# Mutating a Minibinder Against an REase AHJR-like Domain

The target is an REase AHJR-like domain-containing protein from a Syntrophomonadaceae bacterium.

Target sequence: MTGFVYYTILCRMIKKYQSQGYEIVTGKHPDYPDDIDHLLHSYRPDLVAHRNGSYLICDVETVETIDMNETIKHWELISNSKYSLDVALPINCYEHARSVAQKHQIQVLNWWKVLI

Starting binder sequence: MTKEEKILEAFKKDLEAYKDIPDAHIVIVKKYLEIAKALLENPEDAYPYLAKIFLEYYDKADPAMKNAVKN

Predicted starting complex, target first:
């Protein structure tokens, strides 16, 4: 259930980024590369896409993970990096997640609201 | 074929057979999640592939559900 929803969102974002001309650098799907370059050192992002020298990190969240302290920690880590942060999540999580990001002054480039 | 591969193949066949029935894909995916839990030692290893197959048919059946909505 939780794991299946996570992979549904992940696969949608992979297809979406590829349709926009991005290459998938790494992702937490067996068909995609591991994080060989350790782009964020100790944290493996859910999905990293690259186009024209620009890296985009997409954080994938579910109803079960959006309130975890690790989620905020990861958003802060990405926001303080040179990479842009996208967040993908179920559409019913969006308003809550946006409030959390605003509270913690997290700059999110794109919110991807996914219908499950 | 492995048990996982048999489950994935059966999942594809059911999705195709019921592709024209609204919301059948939701019922079918729940069925195969239970089958995976019952038959596989590590059911979560199948989830990435179940999700990939699901989206191939889900995108065909409901255009409103094809793409992430950009805000």

Every structure and binding outcome described here is a computational prediction, not a measurement.

## Y58Q

In the binder's third helix, Y58 rests against target R12. Replacing it with glutamine is predicted to be strongly beneficial, and this mutant becomes the parent. Q58 makes no consistent target contact here. Elsewhere, binder L33 reaches target M1, while binder K70 loses a hydrogen bond to target N110. The contacts do not explain so large a gain.

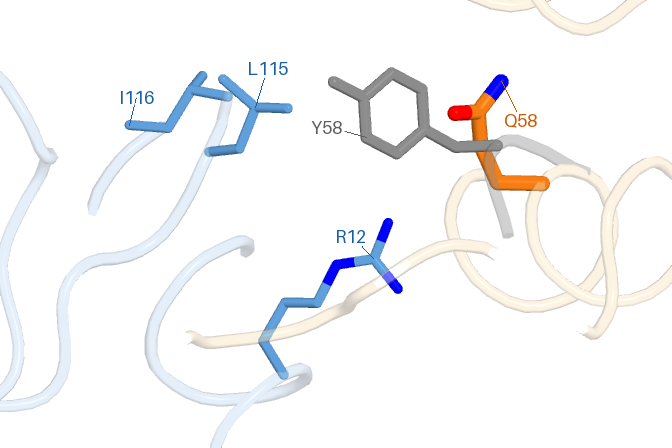
Y58Q with target R12, L115 and I116, showing the old side chain in gray, the new one in orange and target residues in blue. Here and below, any dashes link polar atoms that lie close in one sampled model; a bond that most other predictions lack is treated as absent in the text.

## L50M and V69I

Binder L50, in helix 3, touches target F4, and V69, in the binder's strand, hydrogen-bonds to target K113 through their backbones. With methionine and isoleucine in their places, the modelled interface improves, and both mutations are carried forward. M50 still meets F4, while I69 keeps the backbone bond and also leans against K113. Closer packing may help, but neither mutation can be credited alone.

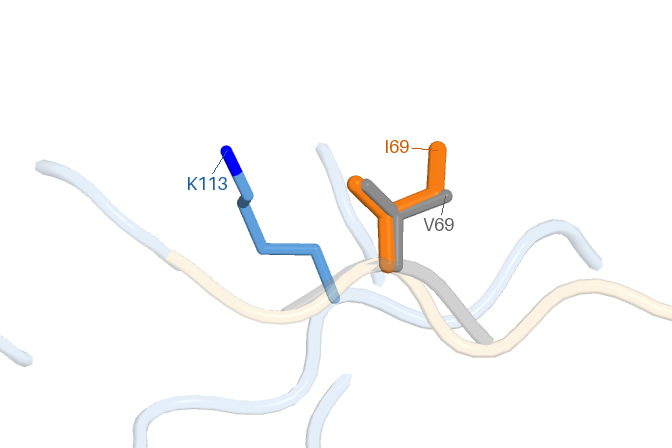
V69I beside target K113.

## A51V

Binder A51 faces target F4 and Y7 from helix 3. The valine mutant is inferior by the score and is dropped. V51 additionally reaches target T8 and C11, but binder Y47 and M50 lose F4, and binder P48 loses its backbone hydrogen bond to target H29. The branched side chain probably wedges the helices apart, displacing contacts as it adds its own.

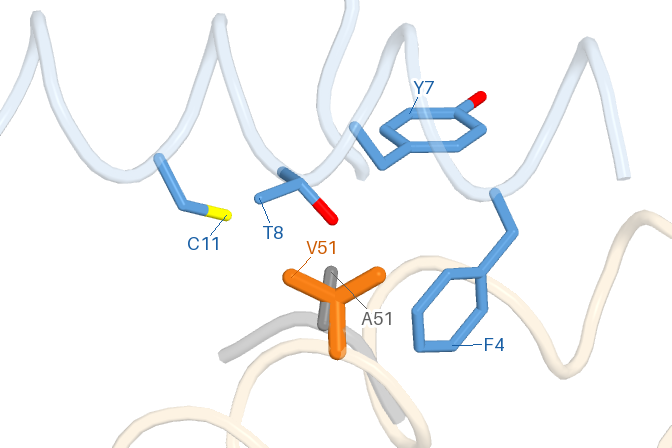
A51V with target F4, Y7, T8 and C11.

## N67D and N71M

Binder N67, in a loop, only grazes the target around R12 and L115. Terminal N71 hydrogen-bonds to target Y94 and, backbone to backbone, to W111. The aspartate and methionine double mutant is far less likely to bind, by the model, and the parent stays. No reliable placement is found for it. Methionine cannot reproduce asparagine's side-chain hydrogen bonding, though either mutation could be responsible.

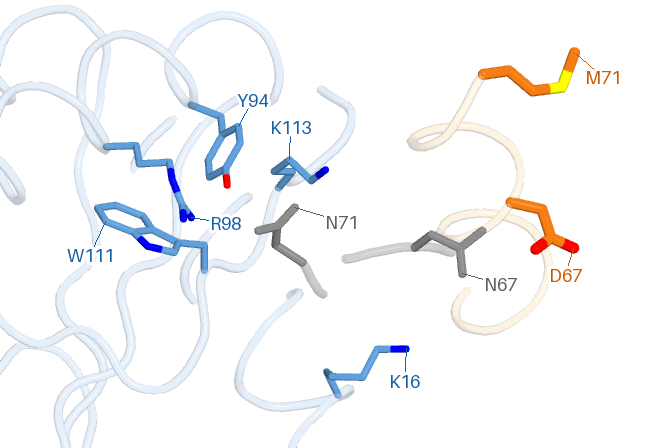
N67D and N71M laid onto the parent's pose, with target K16, Y94, R98, W111 and K113.

## Y49Q

Binder Y49, early in helix 3, lies against target P30. Glutamine here is predicted to be severely deleterious and is not kept. The model cannot position this mutant with confidence. Aromatic rings stack well against proline, and a flexible amide may be a poor substitute.

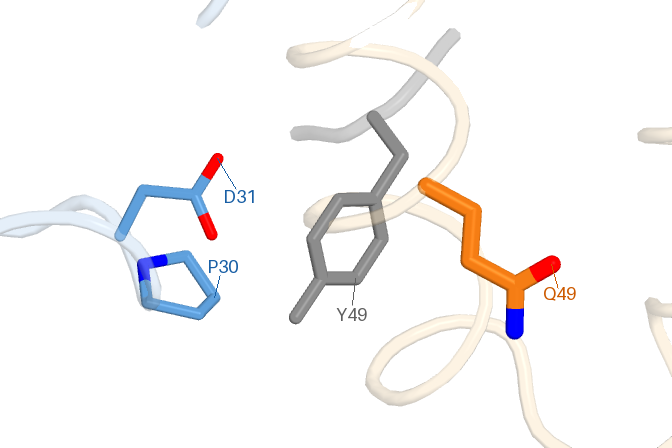
Y49Q laid onto the parent's pose, with target P30 and D31.

## F54Q

From helix 3, binder F54 contacts target F4 and T8. With glutamine, the modelled interface deteriorates sharply, so phenylalanine remains. Q54 merely brushes F4, and binder V29 and L33, in helix 2, lose that residue too. The binder's ring seems to organize a hydrophobic cluster around the target's ring, which a polar side chain cannot sustain.

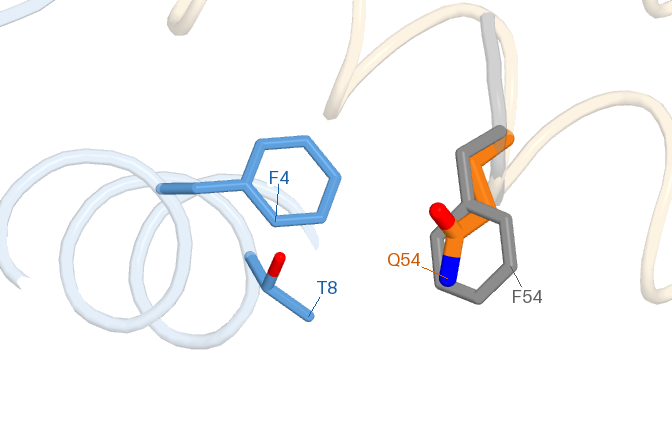
F54Q with target F4 and T8.

## M50L and N71Q

This mutant returns binder M50, which touches target F4, to leucine, and lengthens binder N71, which bonds to target Y94 and W111, to glutamine. It is far inferior by the score, and neither mutation is retained. L50 still contacts F4. Q71 keeps the W111 backbone bond and touches Y94 and K113, but lacks the hydrogen bond to Y94. The longer amide may be misaligned, although the reversion could also contribute.

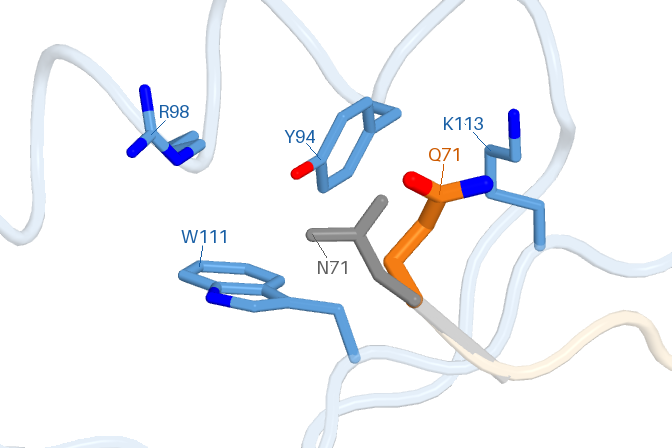
N71Q with target Y94, R98, W111 and K113.

## N67R

Binder N67 sits loosely near target R12 and L115. Arginine at this loop position is predicted to be beneficial, giving a new parent. R67 lies against both residues and forms a backbone hydrogen bond with L115, extending the pairing along the target chain. These gains apparently outweigh placing a positive charge near R12.

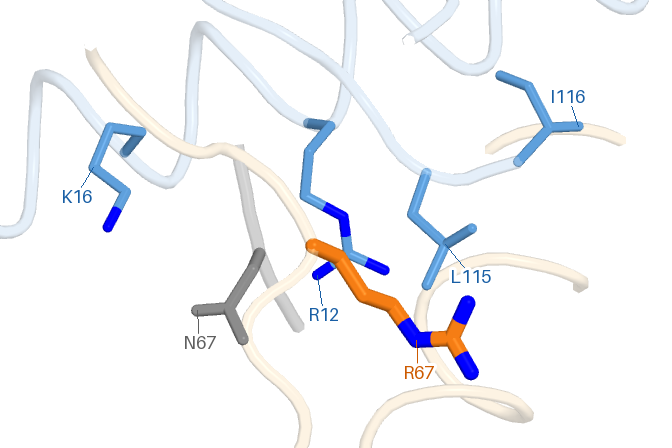
N67R with target R12, K16, L115 and I116.

## L55Y

Binder L55, in helix 3, nestles against target C11 and R12. By the model, the tyrosine mutant is much less likely to bind, so leucine stays. Y55 touches target R12 and K15 but no longer C11. The ring may be too large for the recess that leucine fills.

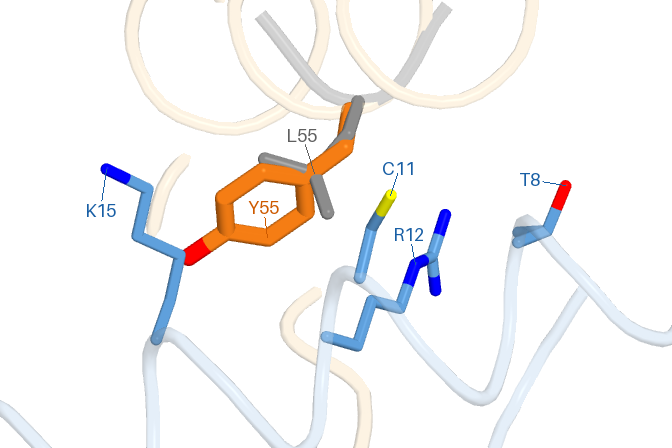
L55Y with target T8, C11, R12 and K15.

## Y49I

Binder Y49, the partner of target P30, now becomes isoleucine. The modelled interface deteriorates greatly, and the parent is unchanged. I49 finds no lasting contact, and binder V29 and L33 come away from target F4. Since neither glutamine nor isoleucine replaces tyrosine, the broad ring probably matters more than polarity or hydrophobicity alone.

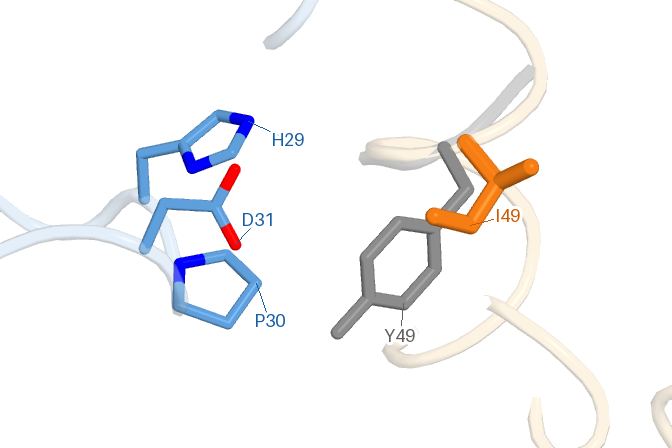
Y49I with target H29, P30 and D31.

## L33I

In helix 2, binder L33 touches target M1 and F4. Isoleucine is predicted to be neutral and is not adopted. I33 preserves both contacts, and binder Y49 gains a hydrogen bond to target D31 without evident benefit. This site seems to accept either branched hydrophobic shape.

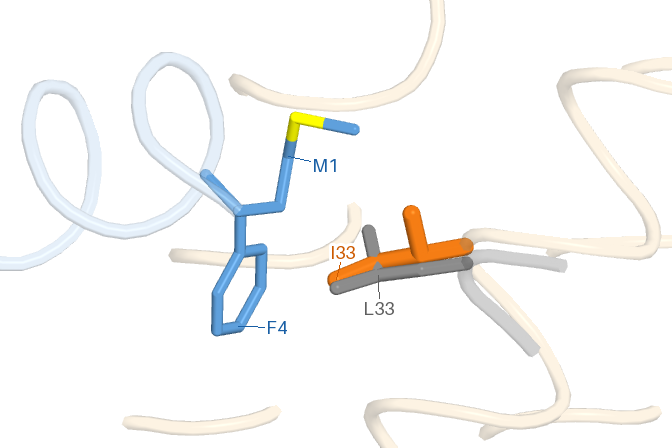
L33I with target M1 and F4.

## K66Y

Binder K66, in the loop before the strand, makes only glancing contact with target L115. The score rates the tyrosine mutant inferior, and lysine is retained. Y66 touches target I116 and makes a backbone hydrogen bond to target R12, but binder R67 stops resting against R12 and L115. The new ring may gain its place at its neighbour's expense.

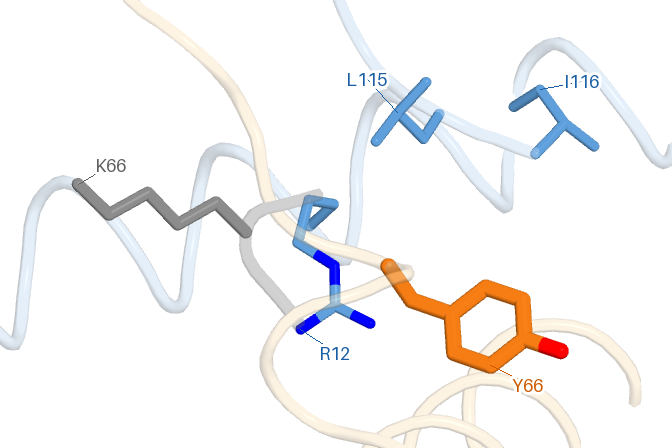
K66Y with target R12, L115 and I116, the parent laid onto the mutant's pose.

## R67Y

Binder R67 lies against target R12 and L115 and bonds to the L115 backbone. With tyrosine, the modelled interface is essentially unchanged, so arginine stays. Y67 keeps those contacts without the like-charge pairing. Together with the asparagine and arginine results, this suggests that a large packing surface matters more here than positive charge.

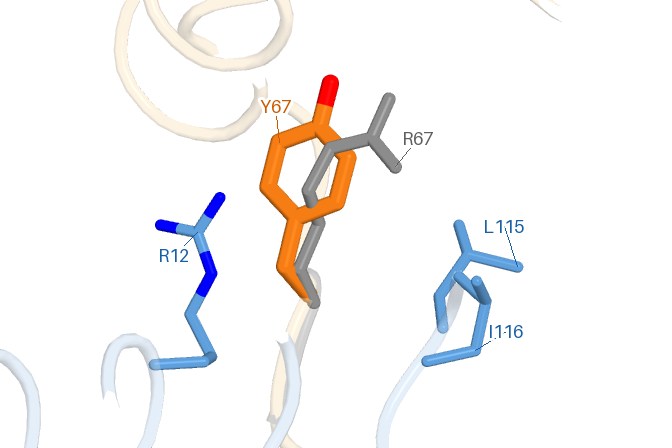
R67Y with target R12, L115 and I116.

## Q58N and D59S

In the current parent, binder Q58 hydrogen-bonds to target R12, and its helix 3 neighbour D59 forms salt bridges with target R12 and K15. Shortening them to asparagine and serine is predicted to be highly deleterious, and both mutations are discarded. Neither new residue holds a steady contact, and the binder shifts. Losing the acid beside this basic patch is a plausible cause, but the two effects cannot be separated.

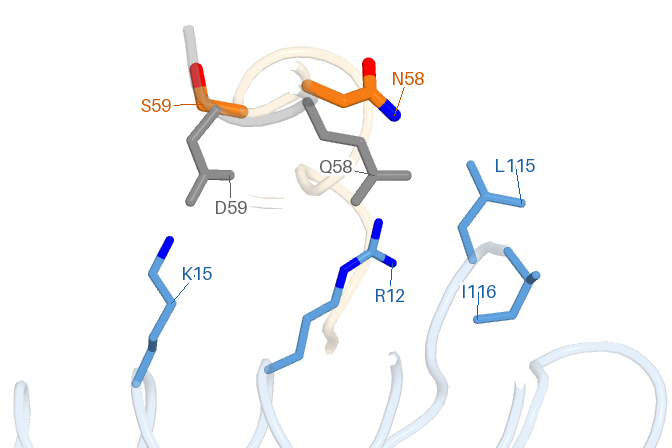
Q58N and D59S with target R12, K15, L115 and I116.

## K70Q

Binder K70 lies across target N110 and W112 from the strand. The glutamine mutant is far less likely to bind, by the model, and is set aside. Q70 instead pairs with the target K113 backbone, as binder I69 did, and binder A68 bonds to target L115. The strand appears to slip by one residue, perhaps because lysine's long hydrocarbon stem helps hold it against W112.

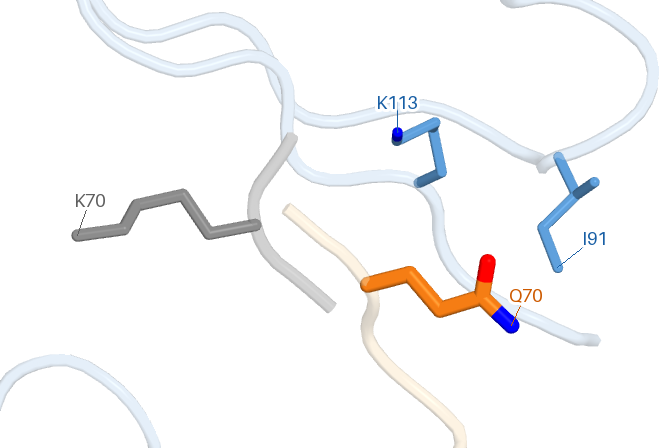
K70Q with target I91 and K113, the parent laid onto the mutant's pose.

## A68Y

Binder A68, also in the strand, lightly touches target residues including M13, W112 and V114. Tyrosine makes the design far inferior by the score, leaving the parent in place. Y68 gains little contact, and the backbone bonds from binder R67 to target L115 and binder I69 to target K113 disappear. The ring probably lacks room and forces the strand away.

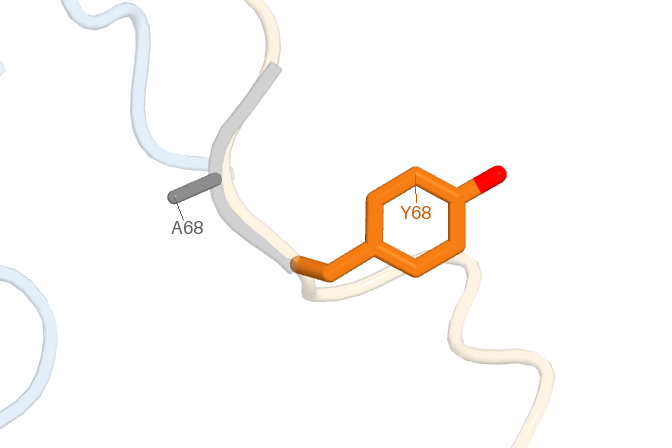
A68Y, with the parent laid onto the mutant's pose and no target residue close enough to draw.

## The resulting design

The best design carries L50M, Y58Q, N67R and V69I. It is far superior to the start by the score, and its interface is predicted with confidence.

Final binder sequence: MTKEEKILEAFKKDLEAYKDIPDAHIVIVKKYLEIAKALLENPEDAYPYMAKIFLEYQDKADPAMKRAIKN

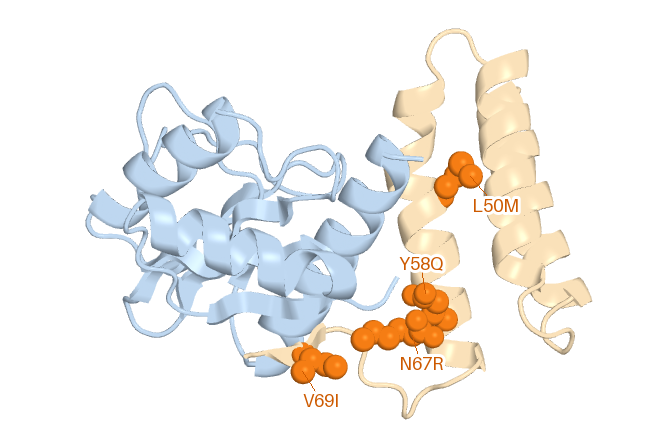
The final complex, with the target pale blue, the binder pale orange and the mutated side chains as orange spheres.

## What this target wants

The predictions favor a hydrophobic cluster around target F4, supplied by binder V29, L33, Y47, M50 and F54, with isoleucine tolerated at 33 but glutamine disfavored at 54. Nearby, they favor tyrosine at binder position 49 against target P30, a small residue at 51 against target Y7, and leucine over tyrosine at 55 against target C11. At the target's basic R12 and K15, the preferred binder pair is Q58 with acidic D59.

They also favor a binder tail paired with the target backbone from W111 to L115: a large residue such as arginine or tyrosine at 67, small A68, I69, long K70 across target W112, and N71 bonded to target Y94. The changes to avoid are added bulk at binder positions 51, 55, 66 and 68, loss of the rings at 49 and 54, and anything that shifts the strand's register.